# Shaping a nanobody against bacterial DNA ligase

The target is a segment of DNA ligase from Enterobacteriaceae, the enzyme that seals breaks in the DNA backbone. The site spans two helices and the loop between them, where exposed leucines lie among many glutamates.

Target sequence: MEPIEQQLTELRTTLRHHEYLYHVMDAPEIPDAEYDRLMRELRELEAQRPDLITPDSPTQRVARRR

The binder is a 119-residue nanobody (VHH) that starts as: QVKLQESGGGLVQPGESLTLSCAVSVRLSSFQRLGWYRQAPGKQREMVASILLKTVTKYLDSVKGRFTVSRDNTKNTVKLQMNSLKPEDTAIYYCNAERFTDYDSYDYWGQGTQVTVSS

Predicted starting complex, target first:
């Protein structure tokens, strides 16, 4: 596994976890600014390797109101 | 209480290497970001290297390829391997750790360790 694939997996897993905490549990564990920083990092890595973007990536979801 | 203690600084010649180490008094998994900053006299403190989460590393452009940041969860240490040192790398190097709660962020800093590369 390339290092970037490991980084993508970690960011996606972490972001999905925080989305669950926020939307399902109503119990966020990080500020919105940190969530946005993690999302920005994911977008940067995906821009470097567009071939590794997956349909279920947090960056590919349509934003919904809570 | 969280304590960070740097070690490994010193005086070296250009082209030599140093390894900085940062001992952390609590488990590294408590932090979302771990890293190293430096400050030279008369300059602003700048980020040198960081680890976001466990694997997402970033480096200052001028140190890319020469410096490597790593963490050892068993020893509760963060390390900075500095290769091919240049006089411009002369600075006080600080270990930094950041953690968040749902509403707050907390930054922790070591006291710093001097790295001097002779000109």
């Amino acid at each position: 596994m390339e290092p970037i694939e490991q980084q993508l997996t970690e960011l996606r897993t972490t972001l999905r976890h925080h989305e669950y905490l926020y939307h399902v549990m109503d119990a966020p564990e990080i500020p919105d600014a940190e969530y946005d920083r993690l999302m920005r990092e994911l977008r940067e890595l995906e821009a470097q390797r567009p071939d590794l973007i997956t349909p279920d990536s947090p960056t590919q979801r349509v934003a919904r109101r809570r | 209480q969280v304590k960070l203690q740097e070690s490994g600084g010193g005086l070296v010649q250009p082209g030599e290497s140093l390894t900085l180490s940062c001992a952390v008094s609590v488990r590294l998994s408590s932090f979302q970001r771990l890293g190293w900053y430096r400050q030279a006299p008369g300059k602003q403190r700048e980020m040198v290297a960081s680890i976001l989460l466990k694997t997402v590393t970033k480096y200052l452009d001028s140190v890319k390829g020469r410096f490597t940041v790593s963490r050892d969860n068993t020893k509760n240490t963060v390390k900075l391997q500095m290769n091919s040192l240049k006089p411009e790398d002369t600075a006080i190097y600080y270990c930094n750790a950041e953690r968040f709660t749902d509403y707050d962020s907390y930054d922790y800093w070591g006291q710093g360790t001097q790295v001097t590369v002779s000109s």

Residues are numbered sequentially along each chain, not by an antibody scheme. Of the nanobody's binding loops, CDR2 lies across both helices, CDR1 sits by the second helix, and CDR3 reaches that helix and the connecting loop. Each round mutates the parent, meaning the best design so far. All structures and binding effects here are computed predictions, not laboratory measurements.

## The binding loops against the helices

What does L53G + V56I + F100Y do to the starting design?

Predicted affinity decreases sharply. In the parent, Leu53 nestles among the target's Glu10, Leu11, Thr14 and Leu38, Val56 meets its Gln7 and Leu11, and Phe100 covers its Pro31 and Glu34. The mutant cannot be placed reliably. Glycine may leave a hollow between the helices, though this round cannot single it out.

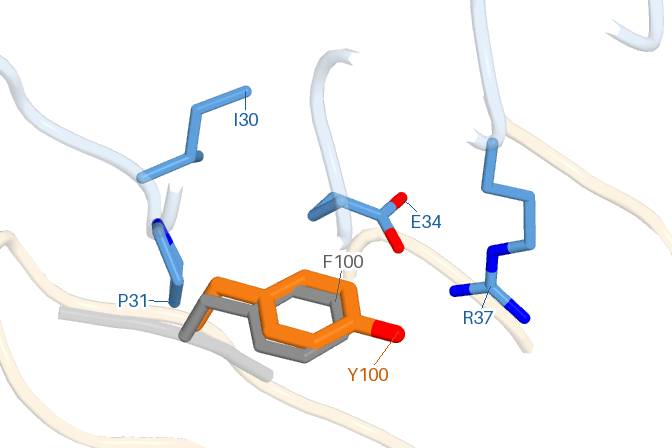
F100Y laid onto the parent's pose, with the old side chain gray, the new one orange, and target Ile30, Pro31, Glu34 and Arg37 blue. These views use one predicted model apiece and draw its polar contacts as dashes; the description keeps to bonds found in a majority of the models.

How does F31L + K54Y + E98R fare?

It scores far below the parent, with no dependable binding geometry. The binder's Phe31 has no steady contact to lose, but its Lys54 makes a backbone hydrogen bond to target Glu10, and its Glu98 forms a salt bridge with target Arg37. Arginine at 98 would turn that attraction into repulsion, a plausible part of the loss.

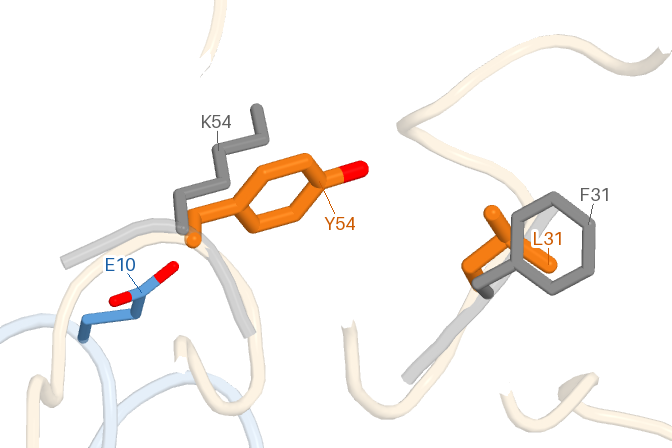
K54Y and F31L overlaid on the parent's pose, with target Glu10.

What follows from L53V + K58R + F100W?

The modelled interface deteriorates, and its arrangement becomes uncertain. The parent's Lys58 forms salt bridges with target Glu41 and Glu44, while Leu53 and Phe100 supply nonpolar contact. Each mutation keeps the general chemistry but alters the shape, which suggests that fit matters at one or more of these positions.

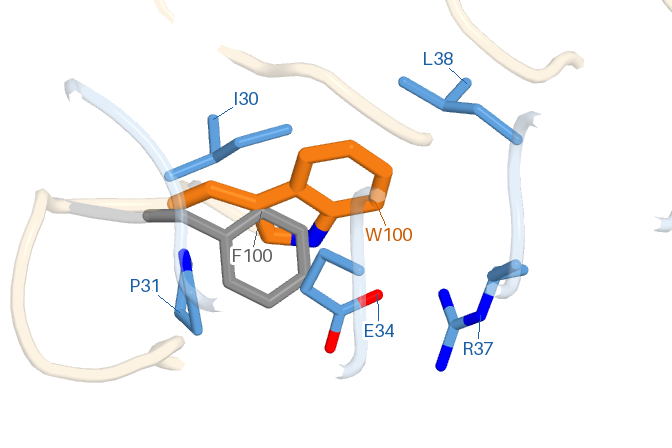
F100W beside target Ile30, Pro31, Glu34, Arg37 and Leu38.

Where does K54H + T55N + T101F land?

Far below the parent, and without a trustworthy placement. The binder's Thr55 normally hydrogen-bonds to target Glu10 through its side chain and makes backbone bonds with Gln7 and Glu10, while its Thr101 only grazes the target loop. Changing Lys54 and Thr55 together may disturb the hold on the first helix, or phenylalanine may crowd the loop.

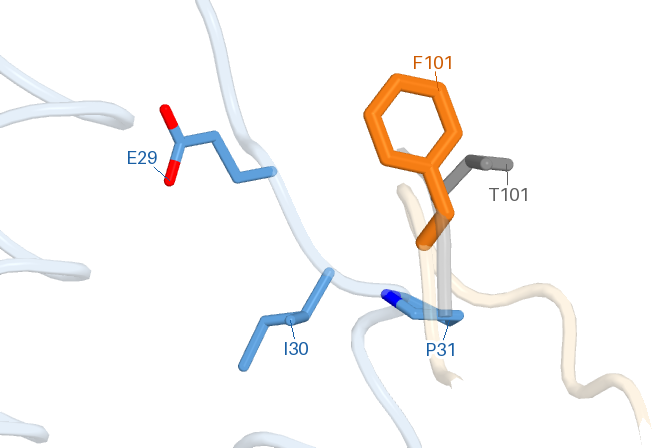
T101F superimposed on the parent's pose near target Glu29, Ile30 and Pro31.

What is the effect of Q32N + K54T + E98V?

Predicted affinity decreases. The parent's Gln32 merely brushes target Glu34, and its Lys54 lies against target Glu10. Valine at 98 cannot keep the salt bridge to target Arg37, which may contribute, but the mutant's contacts are too uncertain to tell.

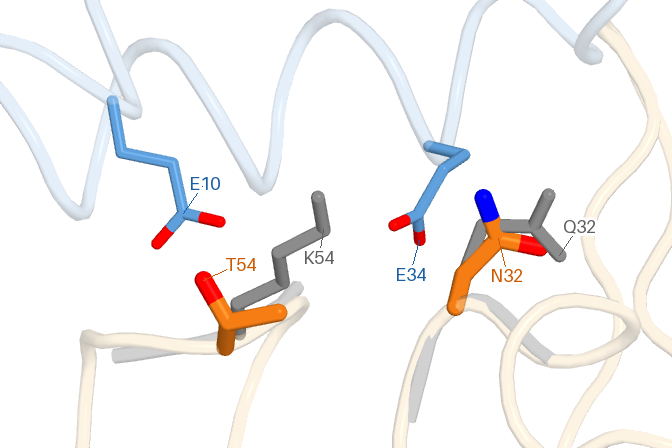
Q32N and K54T laid onto the parent's pose, with target Glu10 and Glu34.

What does L53F do by itself?

The modelled interface deteriorates severely, and no convincing docking remains. The binder's Leu53 sits where target Leu11 and Thr14 on one helix approach Leu38 on the other. Phenylalanine is also hydrophobic, so its broad, rigid ring is probably a poorer shape for that space.

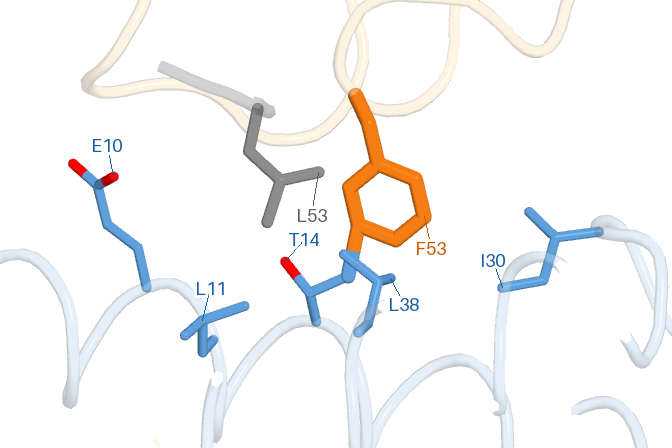
L53F among target Glu10, Leu11, Thr14, Ile30 and Leu38.

How does R33E + L52H + F100H compare with the parent?

It scores far lower and has no reliable pose. Glutamate might have relieved the like-charge pairing of binder Arg33 with target Arg37. However, polar histidines replace both Phe100 and Leu52, which rests on target Leu38 and Glu41, so lost nonpolar contact could mask any benefit.

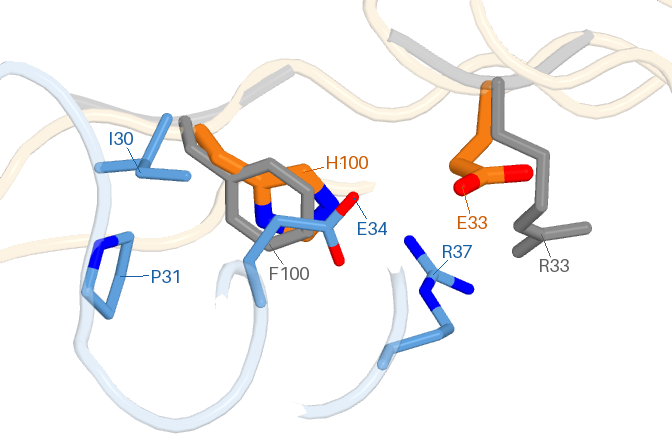
F100H and R33E overlaid on the parent's pose, with target Ile30, Pro31, Glu34 and Arg37.

What about Q32N + T55S + F100Y?

Predicted affinity is essentially unchanged, so the starting design remains the parent. Asn32 still skims target Glu34. Ser55 keeps threonine's hydrogen bonds but loses its snug contact with target Gln6 and Glu10. Tyr100 preserves the ring contacts and adds hydrogen bonds to target Glu34 and Arg37, while binder Asp102 leaves target Glu29. Gains and losses may cancel.

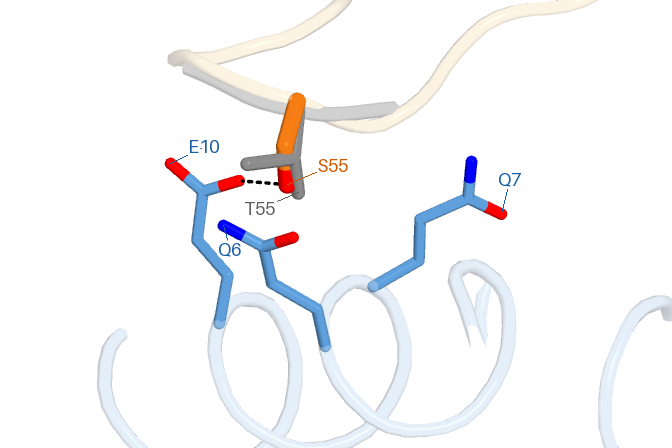
T55S beside target Gln6, Gln7 and Glu10.

## CDR3 and the connecting loop

Does D102Y make a difference?

It scores about level with the parent and is not kept. The binder's Asp102 touches target Glu29, and tyrosine extends that contact to Pro28. Removing a negative charge and adding a ring at this edge apparently offers little by itself.

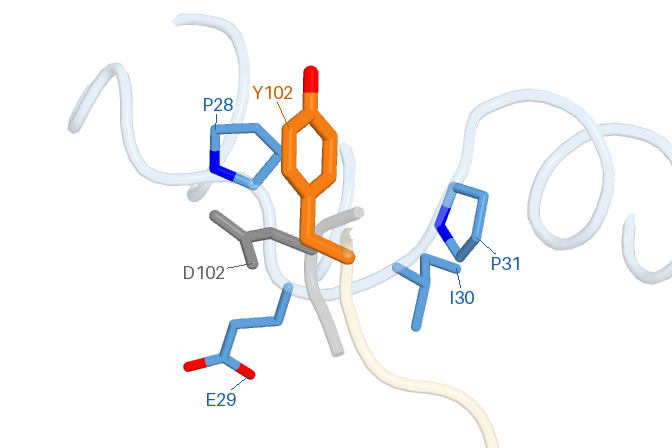
D102Y next to target Pro28, Glu29, Ile30 and Pro31.

What happens with K54Q + D102R + Y103E?

Predicted affinity increases, and this design becomes the parent. Gln54 retains lysine's backbone hydrogen bond and contact with target Glu10. Arg102 leans on target Pro28 where aspartate met Glu29, and position 103 has no steady contact before or after. Arginine may suit this acidic target, but the contacts do not clearly explain the gain, and no single mutation can take the credit.

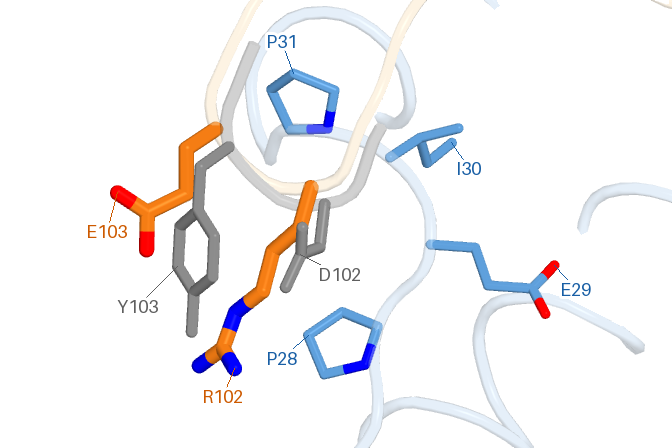
D102R and Y103E with target Pro28, Glu29, Ile30 and Pro31.

## The second helix and the space beside it

How does the new parent respond to L52Y + F100V + R102N?

Its modelled interface deteriorates greatly, leaving the binding geometry unresolved. In this parent, Leu52 lies on target Leu38 and Glu41, Phe100 on target Pro31, Glu34 and Arg37, and Arg102 on target Pro28. Tyrosine could be too bulky for the first spot and valine too small for the second, but their effects cannot be separated.

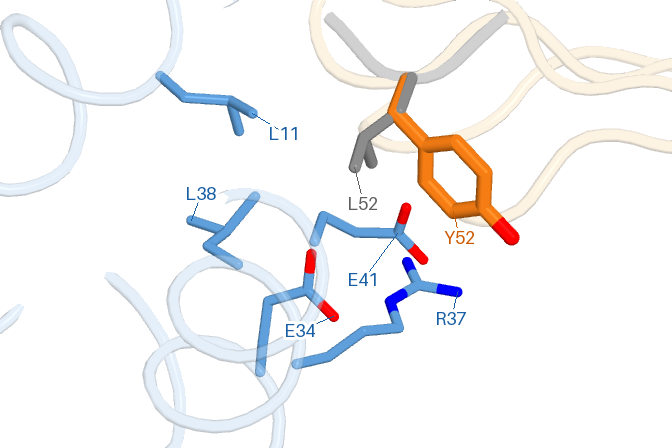
L52Y laid onto the parent's pose among target Leu11, Glu34, Arg37, Leu38 and Glu41.

What comes of R33N + V56I + F100G?

A large decrease in predicted affinity, with no credible placement. Asparagine removes the positive charge near target Arg37, and isoleucine adds bulk by target Gln7 and Leu11. Glycine strips away the binder's entire Phe100 ring, a likely cost, although not one tested alone.

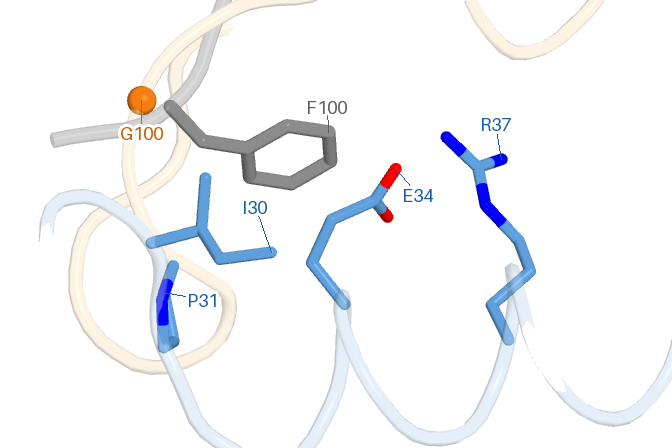
F100G superimposed on the parent's pose, with target Ile30, Pro31, Glu34 and Arg37.

And L53V alone?

The mutant scores far below the parent and cannot be positioned with confidence. Here the binder's Leu53 reaches target Glu10, Thr14 and Leu38. Valine is shorter and branches closer to the backbone, so it probably cannot fill the same space.

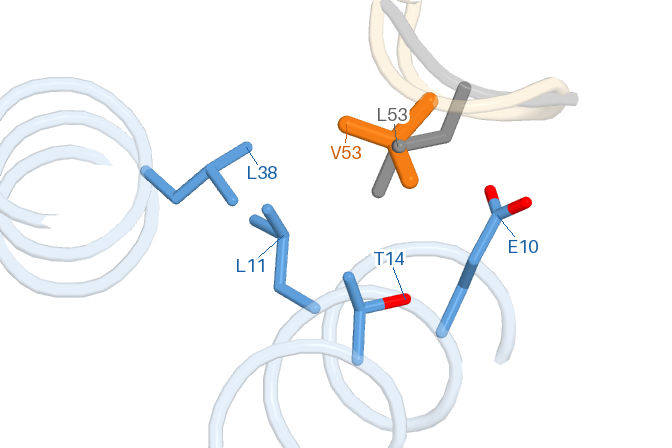
L53V overlaid on the parent's pose near target Glu10, Leu11, Thr14 and Leu38.

What does R33W change?

The modelled interface improves greatly, and the mutation is carried forward. Where the binder's Arg33 puts a positive charge near target Arg37, Trp33 lies against Arg37 and Glu41 and hydrogen-bonds to Glu34. The gain plausibly comes from exchanging repulsion for a broad ring with its own hydrogen-bond donor.

Nearby, binder Gln32 gains a hydrogen bond to target Glu34, Phe100 trades contact with target Arg37 for Ile30, and Leu53 loses touch with target Leu38.

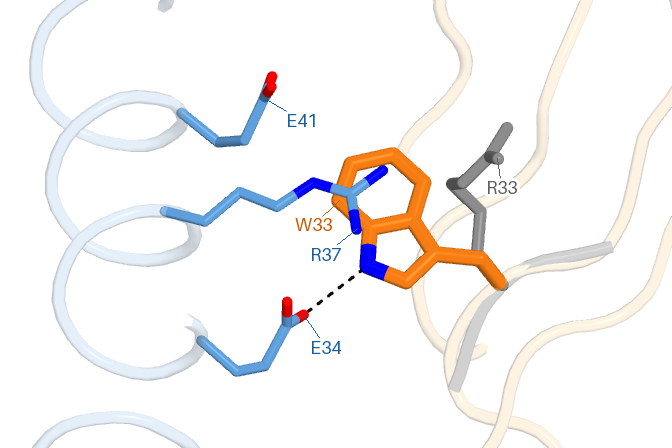
R33W with target Glu34, Arg37 and Glu41.

Where does W33R + E98V + R102D leave the design?

Predicted affinity decreases steeply, and the pose becomes unreliable. The mutations remove the binder's tryptophan, return a positive charge beside target Arg37, and take away that residue's salt-bridge partner, Glu98. Aspartate also replaces arginine by target Pro28. The previous round suggests that losing Trp33 accounts for part of the drop.

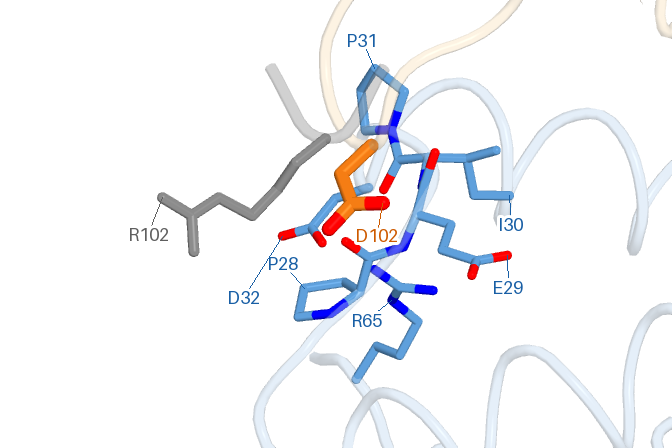
R102D laid onto the parent's pose, with target Pro28 through Asp32 and Arg65.

## CDR2 across both helices

How does T55A + R102G + E103P turn out?

It scores far below the parent. Ala55 keeps the backbone hydrogen bonds to target Gln7 and Glu10, but loses threonine's side-chain bond to Glu10 and its close fit against Gln6 and Glu10. Gly102 exchanges contact with target Pro28 for a backbone bond to Glu29, and Pro103, like the glutamate before it, only grazes target Pro31. Binder Glu98 also comes near the like-charged target Glu34. Since the earlier serine variant holds level, the missing hydroxyl is a reasonable suspect, though altered CDR3 shape could matter too.

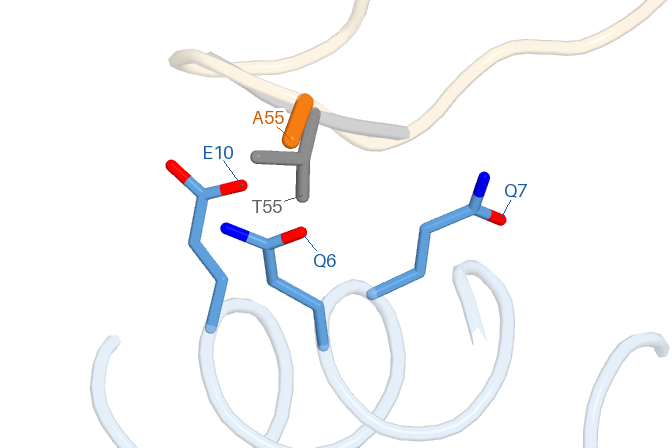
T55A beside target Gln6, Gln7 and Glu10.

What is the result of K58E?

The modelled interface deteriorates sharply, with no dependable docking. The binder's Lys58 rests along target Glu41 and pairs with the charges of Glu41 and Glu44. Glutamate would put another negative charge there, so repulsion probably replaces attraction.

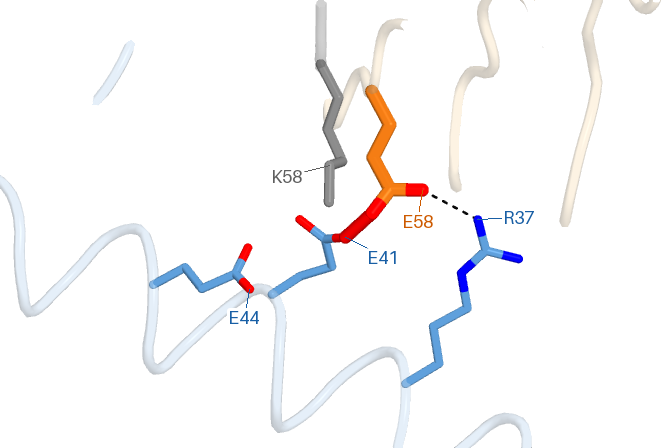
K58E with target Arg37, Glu41 and Glu44.

How does L53F behave in a parent carrying Trp33?

Predicted affinity again decreases greatly, although this time the complex can be modelled. Phe53 keeps contact with target Glu10 and Thr14 but meets Leu38 instead of Leu11. Backbone hydrogen bonds appear from binder Val56 to target Glu10 and from binder Arg102 to target Glu29. Meanwhile, Gln32 loses its bond to target Glu34 and Phe100 leaves target Ile30. The ring seems to shift the wider fit at a cost that the new bonds do not repay.

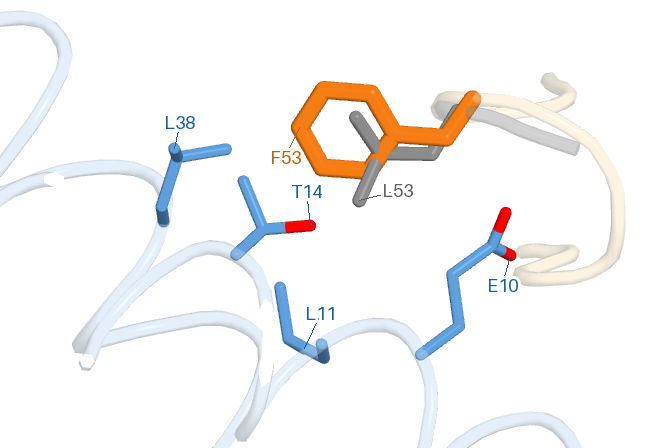
L53F among target Glu10, Leu11, Thr14 and Leu38.

## The whole interface

The best design overall carries R33W + K54Q + D102R + Y103E. It scores far above the starting design, and its interface is predicted with confidence.

Its sequence is: QVKLQESGGGLVQPGESLTLSCAVSVRLSSFQWLGWYRQAPGKQREMVASILLQTVTKYLDSVKGRFTVSRDNTKNTVKLQMNSLKPEDTAIYYCNAERFTREDSYDYWGQGTQVTVSS

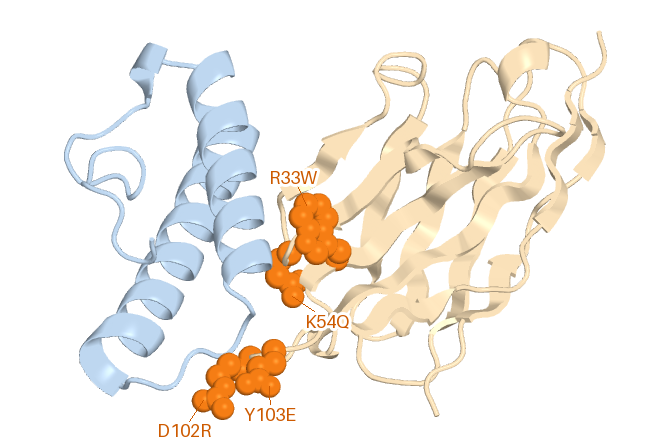
The final complex, with the target pale blue, the binder pale orange, and side chains that differ from the start as orange spheres.

What does this target want from a binder?

Along the second helix, the predictions favor tryptophan at binder position 33, covering target Arg37 and Glu41 and bonding to Glu34. They also favor a positive Lys58 facing target Glu41 and Glu44, and leucine at 53 against the first helix. Single mutations support each of these choices.

Evidence elsewhere comes from combined mutations and is less direct. It favors Leu52 against target Leu38, a small hydroxyl side chain at 55 for target Glu10, an acidic Glu98 opposite target Arg37, and phenylalanine or tyrosine at 100 over target Pro31 and Glu34. The binder's Gln54, Arg102 and Glu103 are supported only as a set.

The predictions argue against shortening Leu53 or making it aromatic, against an acid at 58, and probably against a positive charge beside target Arg37 or a small residue at 100. Although the site is acidic overall, the favored binder matches each charge to its local partner and each nonpolar side chain to the space available.